User: The target is a DUF721 domain-containing protein from Gemmatimonadota bacterium: MGDVLSRFLNRSGLAAKVEAASVVPEWPRLVGPQIAAVTEPIRVSDGTLFVAVNTSAWIMELNLMKGELMRYLNAGKRAGRIEQIVFVMRS

The starting nanobody, numbered sequentially along its chain, is: QVQLQESGGGLVQAGGSLRLSCAASGNISGINRYGWYRQAPGKEREFVAGITSGGTYYADSVKGRFTISRDNAKNTVYLQMNSLKPEDTAVYYCAAAEPFSFFSYWGQGTQVTVSS

In silico complex, binder last:
């Protein structure tokens, strides 16, 4: 059962999409308490992770961290890699 | 303990240039990010520029005029400020951060005054 499902997911590209989307529920663990407190991951779409930011005060530092964040999020992955992070303001 | 010491501030005419330095010392092996903030009288402190191993980032108000750089051998971060304007007048602060943290180590500040 698991072997058949695994082959289907891989052949359809769903495994990569599932792997990429797993960043959303894991976000607080991956980025730590300071970043998690001011951010909310929205979704992953076509390799882009969209992250809402609660206040504009932090957007500049978050953009400065973007490369570090992507390297950490992608560590050890061959599929489902995050290719871009976009920080968006929430009102 | 991380110590940051700014230098290079002063008085300069509009259109002129200054180079700020920030010497980092102490237990800096955990620091992976440096930056510059500034604060004009009566205003909130604002981000100017930042640097990591992955690159640099600038506030829109200084982009194209200011350049941040780092000399790893000297543990020093620089802010080259060109085409200075009176509105660049402020106290400039060096800042440092550990991975996955916002800036939490700060220097004492250096005054930059741009006269018209």
């Amino acid at each position: 059962m698991g072997d058949v499902l695994s082959r289907f997911l891989n052949r359809s590209g769903l495994a990569a999409k599932v792997e990429a989307a797993s960043v959303v529920p894991e976000w607080p663990r991956l980025v730590g308490p300071q970043i998690a407190a001011v951010t909310e991951p929205i979704r992953v779409s076509d390799g882009t992770l969209f992250v809402a930011v609660n206040t504009s005060a932090w957007i500049m530092e978050l953009n400065l961290m973007k490369g570090e964040l992507m390297r950490y999020l992608n560590a050890g992955k061959r599929a489902g890699r995050i290719e871009q992070i976009v920080f968006v303001m929430r009102s | 303990q991380v110590q940051l010491q700014e230098s290079g501030g002063g008085l300069v005419q509009a259109g002129g240039s200054l180079r700020l330095s920030c010497a980092a010392s102490g237990n800096i092996s955990g620091i992976n990010r440096y930056g510059w903030y500034r604060q004009a009288p009566g205003k909130e402190r604002e981000f100017v520029a930042g640097i990591t191993s992955g690159g640099t980032y600038y506030a829109d108000s200084v982009k194209g005029r200011f350049t941040i750089s780092r000399d790893n051998a000297k543990n020093t971060v620089y802010l080259q400020m060109n085409s200075l304007k009176p509105e660049d007048t402020a106290v400039y602060y060096c800042a440092a951060a550990e991975p996955f943290s916002f800036f939490s180590y700060w220097g004492q500040g250096t005054q930059v005054t741009v006269s018209s």

Advisor: All structures and binding effects here are computed predictions, not experimental findings.

User: Were the binder to carry G55S and S101R, how would it fare against the starting design?

Advisor: Likely better, so this variant becomes the parent. In CDR2, Gly55 has no steady target contact, while Ser55 grazes target Leu64. In CDR3, Arg101 brushes target Gln34 and Met65, much as serine does. Such light contacts do not explain the gain, and neither substitution can take the credit alone.

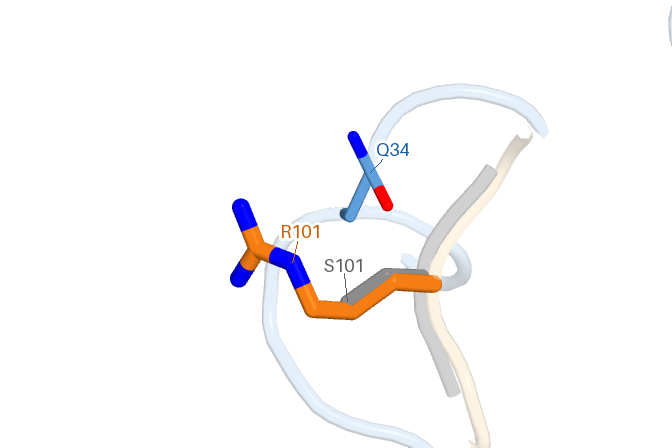
S101R beside target Gln34, with the old side chain gray, the new one orange and the target blue. Throughout, dashed lines are the polar contacts of just the one model drawn; only those that persist from model to model count as bonds in the text.

User: I only have budget for variants that improve binding. Does Y57L with F102Y qualify?

Advisor: It doesn't; predicted binding falls sharply. In CDR2, Leu57 keeps tyrosine's packing against target Met60, Asn63 and Leu64 but loses its hydrogen bond to Asn63. In CDR3, Phe102 nestles among target Gln34, Ile35, Val38, Trp58, Glu61, Leu62 and Met65. Tyr102 adds a hydrogen bond to the Gln34 backbone but gives up Ile35, Val38, Leu62 and Met65, suggesting that a hydroxyl suits this greasy pocket poorly. Either substitution may contribute to the fall.

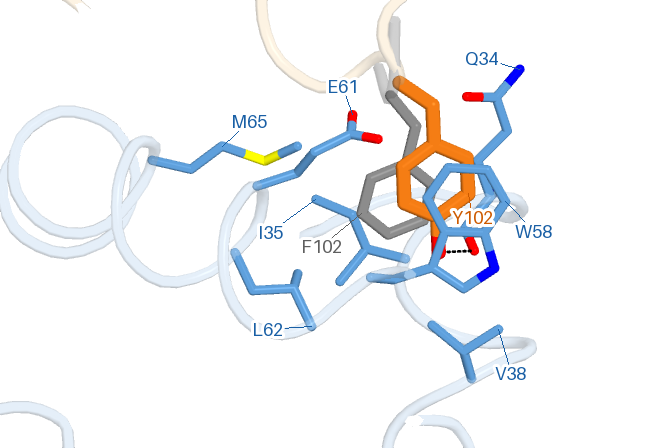
F102Y among target Gln34, Ile35, Val38, Trp58, Leu62 and Met65.

User: Does R101L with F103R improve affinity?

Advisor: No, predicted affinity drops steeply. The parent's Phe103, in CDR3, rests against target Glu61 and Leu64 and hydrogen-bonds to Glu61 through its backbone, whereas binder Arg101 is peripheral. The variant cannot be placed reliably, so its contacts are unknown. Trading a hydrophobic ring for a charged group may hurt, but this step cannot separate the substitutions.

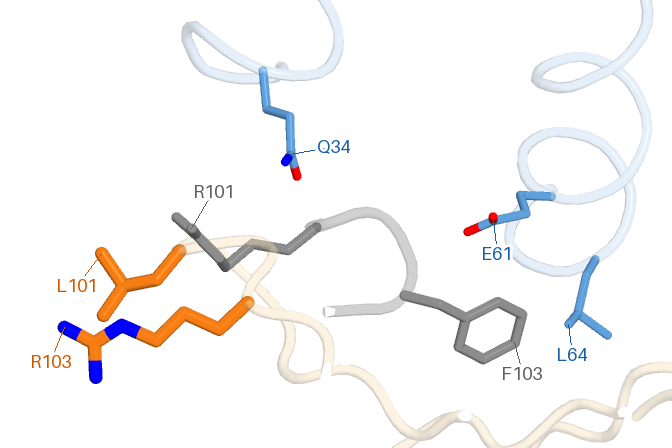
R101L and F103R overlaid on the parent's pose, with target Gln34, Glu61 and Leu64.

User: How would you characterise the impact of F103L alone on the bound state?

Advisor: The modelled bound state is strongly destabilised, and no dependable pose emerges. Leucine is hydrophobic too, so binder position 103 probably needs the size or flat face of a ring against target Glu61 and Leu64.

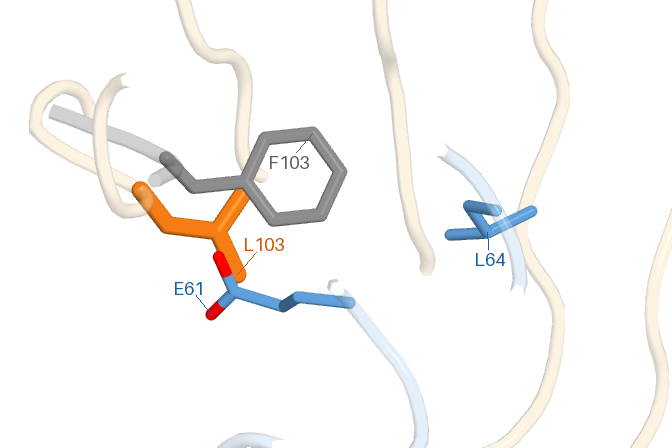
F103L beside target Glu61 and Leu64.

User: How would N32D with S55G fare relative to the parent?

Advisor: Likely worse. In CDR1, Asn32 hydrogen-bonds to target Glu68, whereas Asp32 brings a negative charge near that carboxylate, plausibly repelling it. Returning to Gly55 removes the light touch on target Leu64, and binder Tyr57 also loses its hydrogen bond to target Asn63, so the charge may not be the only cause.

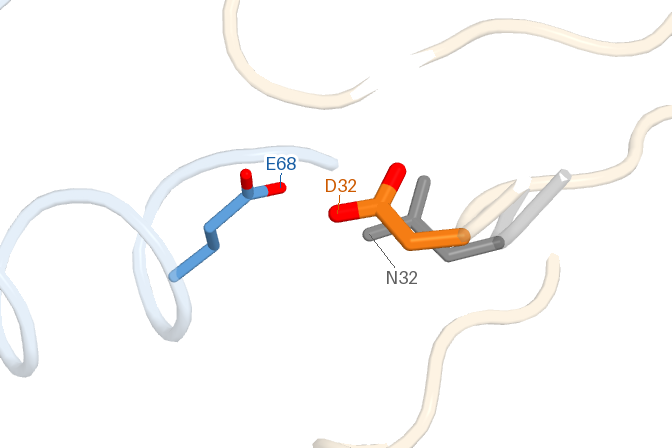
N32D beside target Glu68.

User: Does G50V with F103Q earn a place in my budget?

Advisor: It doesn't; predicted binding goes far down. In the parent, Gly50 of CDR2 just reaches target Leu64, while Phe103 lies against target Glu61 and Leu64. The variant's placement is too uncertain to give contacts. Losing the ring fits the F103L result, though the added bulk of valine could also matter.

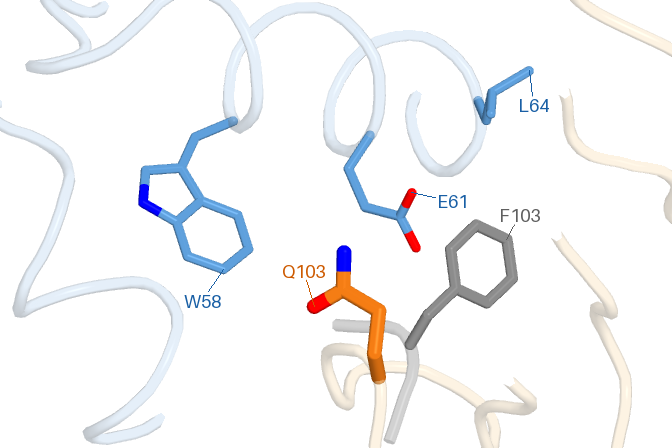
F103Q near target Trp58, Glu61 and Leu64.

User: Can you tell me whether T56W improves affinity?

Advisor: No, predicted affinity is about steady, so the parent keeps threonine. Either residue at this CDR2 position only skims target Leu64. The much larger side chain appears to have room, but it finds no extra packing.

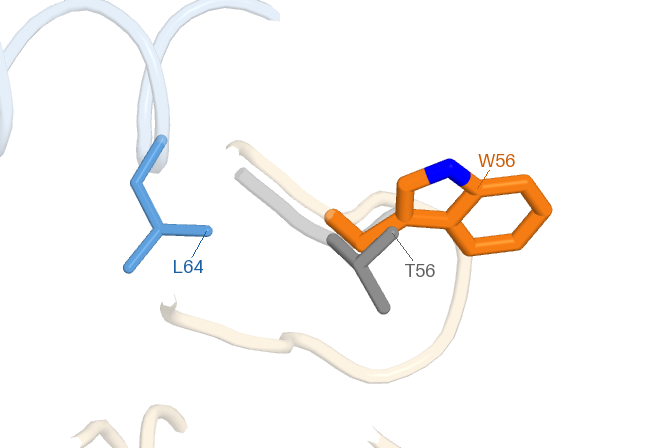
T56W beside target Leu64.

User: What does F100L do to the bound state?

Advisor: The modelled bound state is stabilised, and Leu100 joins Ser55 and Arg101 in the parent. In CDR3, Phe100 sits against target Ile35, Glu68, Leu69 and Tyr72. Leu100 trades Leu69 for Val31, keeps the rest and gains a hydrogen bond from its backbone to Glu68. The smaller, more flexible side chain may let the loop settle better against these helices while still covering their hydrophobic surface.

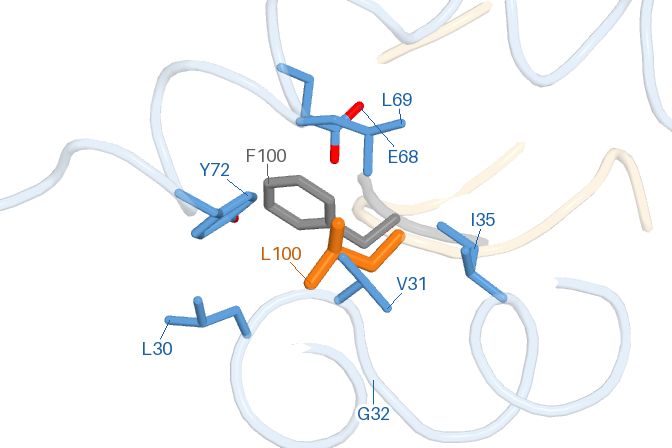
F100L among target Val31, Ile35, Glu68, Leu69 and Tyr72.

User: Were the binder to carry Y57S and F102A, how would it compare with this new parent?

Advisor: Likely far worse. Binder Ser57 keeps only target Leu64, losing Met60 and Asn63 along with the hydrogen bond. Binder Ala102 still meets target Gln34, Ile35 and Trp58, but a methyl group cannot fill the rest of the pocket. Nearby, binder Leu100 shifts from target Val31 and Ile35 to Leu30 and Leu69, and binder Arg101 hydrogen-bonds to the Leu30 backbone. These new contacts apparently do not make up for two missing rings.

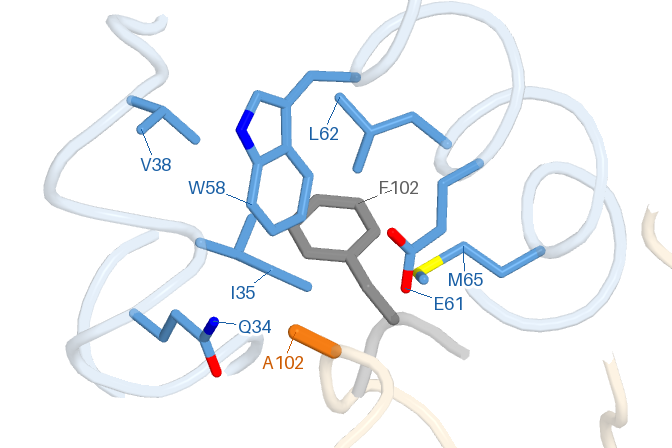
F102A among target Gln34, Ile35, Val38, Trp58, Leu62 and Met65.

User: Does R101W qualify as an improvement in binding?

Advisor: It doesn't; predicted binding goes down. Binder Arg101 makes only glancing contact with target Gln34 and Met65, while Trp101 presses against Gln34. The added packing brings no net benefit, and the contacts leave the decline unexplained.

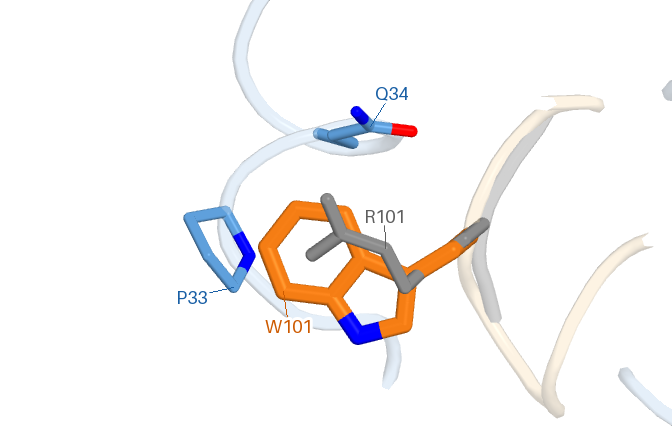
R101W beside target Pro33 and Gln34.

User: Does affinity improve with Y57A and F102P?

Advisor: No, computed affinity drops a long way. Binder Ala57 loses target Met60 and Asn63 and scarcely reaches Leu64. Binder Pro102 retains only target Gln34, Ile35 and Trp58, and the backbone hydrogen bond to Gln34 disappears. Proline also constrains the loop, which could add to the cost of lost packing. Binder Leu100 exchanges target Val31 and Ile35 for Leu69, and binder Arg101 gains a hydrogen bond to the Val31 backbone, without rescuing the variant.

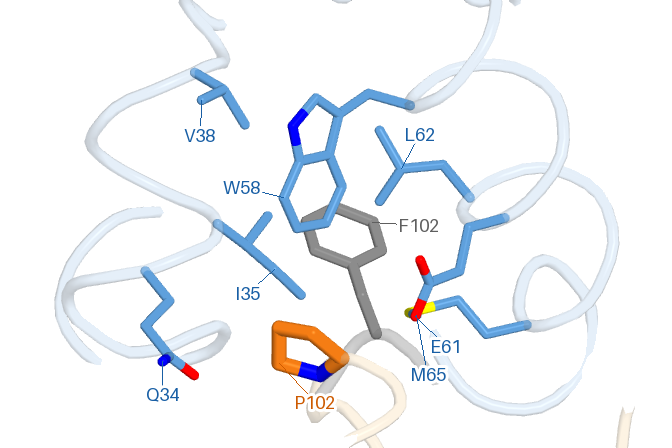
F102P among target Gln34, Ile35, Val38, Trp58, Leu62 and Met65.

User: How do R33I and L100E together affect the bound state?

Advisor: It is predicted to be greatly destabilised. In CDR1, Arg33 lies along target Leu64 and Met65 and forms a salt bridge with Glu68, which isoleucine cannot make. Glutamate at binder position 100 would put a negative charge near that same Glu68 and the hydrophobic Val31 and Ile35. Both explanations are inferred from the parent, since the variant has no trustworthy pose.

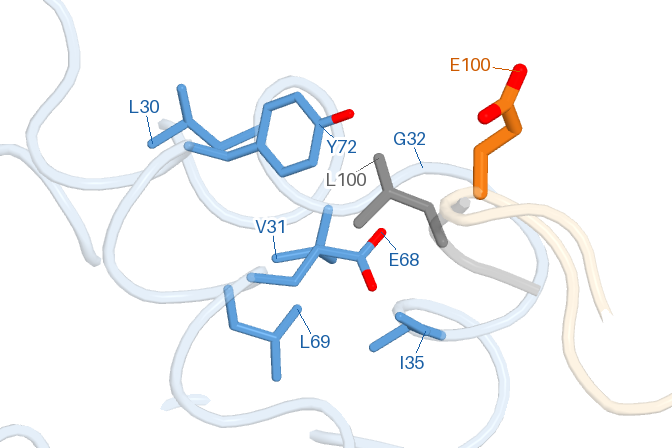
L100E overlaid on the parent's pose, with target Val31, Ile35, Glu68 and Tyr72.

User: How would a binder with Y34I fare?

Advisor: Likely on par with the parent, which stays unchanged. Binder Tyr34, in CDR1, only brushes target Leu64, and Ile34 makes no lasting contact. This ring seems to contribute little to the interface.

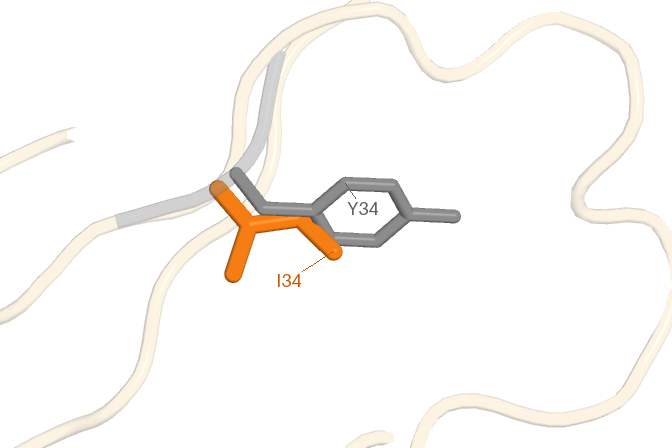
Y34I in the binder, with no target residue close enough to be drawn.

User: Is T52V worth the budget?

Advisor: It isn't; binding is expected to weaken. In CDR2, both Thr52 and Val52 rest against target Leu64, but in the variant binder Tyr57 loses its hydrogen bond to target Asn63. Valine has nearly threonine's shape, with a methyl in place of the hydroxyl, so that hydroxyl may help hold the loop in position.

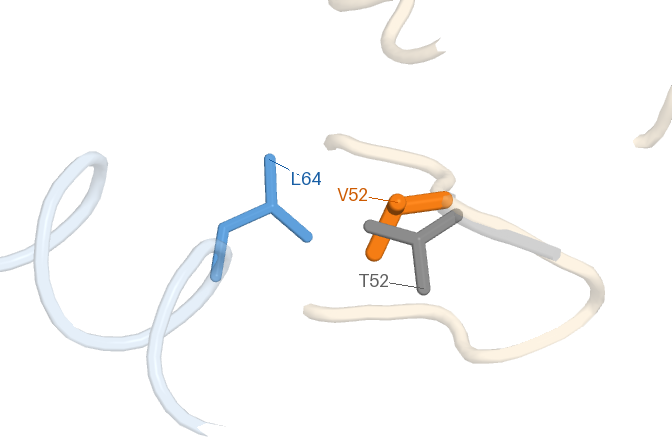
T52V beside target Leu64.

User: Do R33L and L100F raise affinity?

Advisor: No, predicted affinity falls heavily, and the complex cannot be modelled with confidence. Leucine cannot reproduce the salt bridge from binder Arg33 to target Glu68, and restoring Phe100 undoes a favorable substitution. Earlier designs do adopt a pose with Phe100, which casts suspicion on the loss of arginine, though this step changes both.

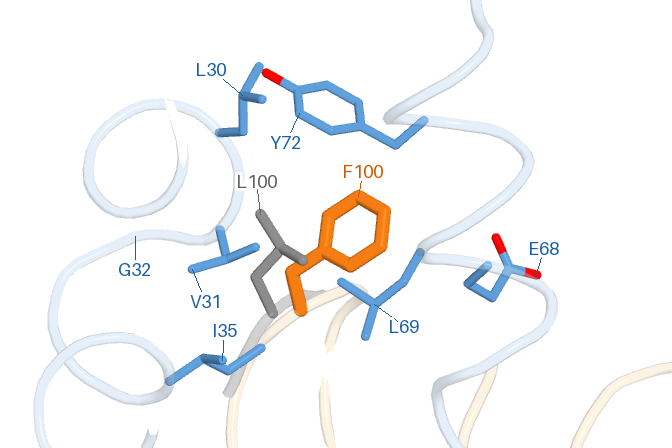
L100F among target Val31, Ile35, Glu68, Leu69 and Tyr72.

User: What is the impact of Y58V with L100I on the bound state?

Advisor: The modelled bound state is destabilised. In CDR2, Val58 loses tyrosine's faint contact with target Met60. Binder Ile100 keeps target Val31, Glu68 and Tyr72 and the backbone hydrogen bond, but swaps Ile35 for Leu69. The bond from binder Tyr57 to target Asn63 also goes. Isoleucine branches closer to the backbone and may fit less well, although either substitution could be responsible.

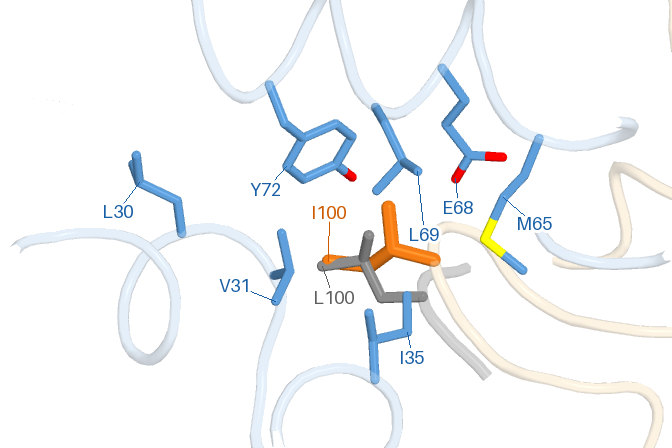
L100I among target Val31, Ile35, Glu68, Leu69 and Tyr72.

User: Were Y58V paired with R101Q instead, how would the binder fare?

Advisor: Likely level with the parent, so neither substitution is kept. Binder Val58 again loses touch with target Met60, while Gln101 packs against target Gln34, which arginine only grazes. Unless the effects cancel, both substitutions are tolerated, which points toward Ile100 as the likelier problem in the previous step.

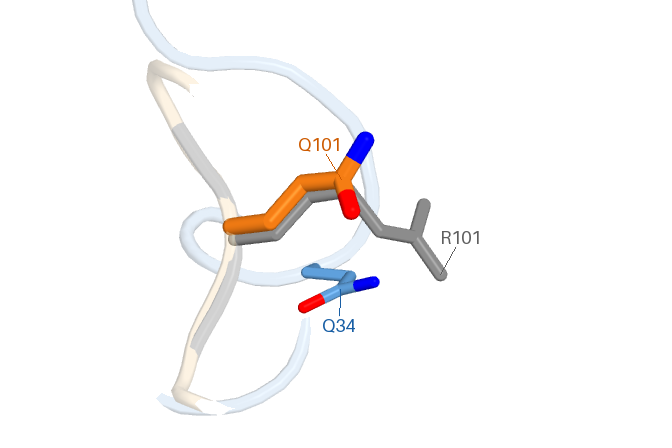
R101Q beside target Gln34.

User: Does Y57A with F103W qualify for my budget?

Advisor: It doesn't; predicted binding is much weaker. Binder Ala57 again gives up target Met60 and Asn63 and only skims Leu64. Binder Trp103 preserves phenylalanine's contacts and adds a hydrogen bond to target Glu61. That glutamate gains a salt bridge with binder Arg33 but loses its hydrogen bond to framework Tyr37. A pose survives with an aromatic residue at 103, but tryptophan's own effect cannot be separated from the loss of Tyr57.

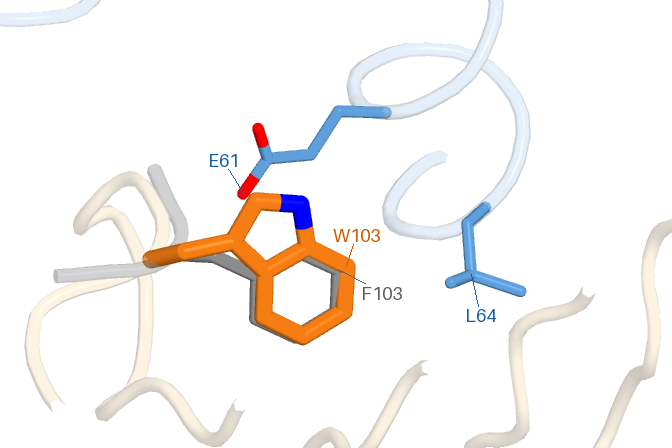
F103W beside target Glu61 and Leu64.

User: Can you tell me whether P99A with F102M improves affinity?

Advisor: No, modelled affinity drops sharply. In CDR3, Pro99 lightly touches target Glu68 and Tyr72, and Ala99 only Glu68. Binder Met102 keeps the backbone hydrogen bond to target Gln34 and packing against Gln34 and Trp58, but loses Ile35, Val38, Glu61, Leu62 and Met65. A flexible chain seems to fill the pocket less well than a ring, and removing proline may also loosen the loop.

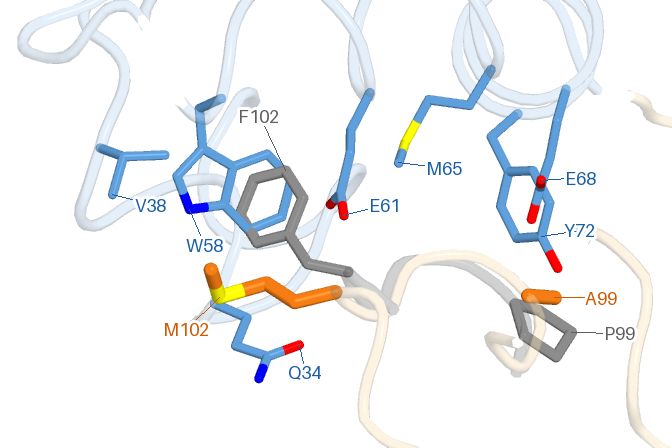
F102M and P99A with target Gln34, Val38, Trp58, Glu61, Met65, Glu68 and Tyr72.

User: Which design is best overall?

Advisor: The one carrying G55S, S101R and F100L. It is predicted to bind far better than the starting design, with moderate confidence in the modelled interface. Its sequence is: QVQLQESGGGLVQAGGSLRLSCAASGNISGINRYGWYRQAPGKEREFVAGITSGSTYYADSVKGRFTISRDNAKNTVYLQMNSLKPEDTAVYYCAAAEPLRFFSYWGQGTQVTVSS

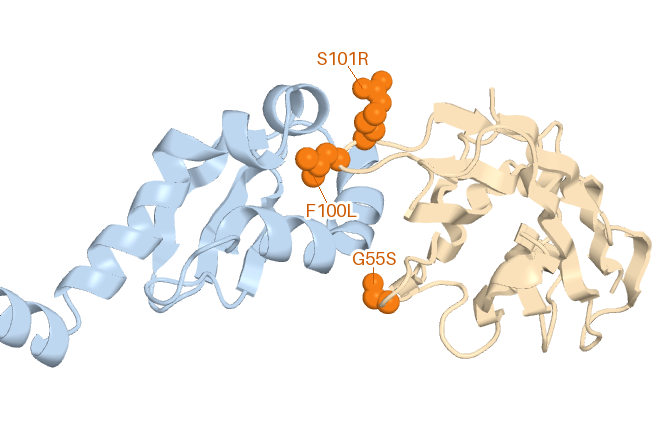
The final complex, with the target pale blue, the binder pale orange and the side chains changed by G55S, F100L and S101R as orange spheres.

User: What does this target want from a binder?

Advisor: The predictions favor a CDR3 that fits closely against the target's helices. Binder position 102 suits phenylalanine, which fills the pocket lined by target Ile35, Val38, Trp58, Leu62 and Met65. Position 103 suits phenylalanine against target Glu61 and Leu64, where even leucine is very costly. Position 100 does best with leucine, near target Val31, Ile35 and Tyr72.

Around that core, they favor binder Asn32 and Arg33 as polar and positive partners for target Glu68, binder Tyr57 for packing and a hydrogen bond to target Asn63, and binder Thr52 against target Leu64. Framework Tyr37 and Phe47 meet target Glu61 and Met60, though no step varies them. Binder Ser55 and Arg101 help as a pair for unclear reasons, while positions 34, 56 and 58 appear tolerant of the substitutions tried.

The predictions argue against negative charge near target Glu68, valine at binder position 52, tryptophan at 101, and giving up binder Arg33, Tyr57, Phe102 or Phe103. The evidence on charge and on Arg33, Tyr57 and Phe102 comes from paired substitutions, so their individual costs remain inferences.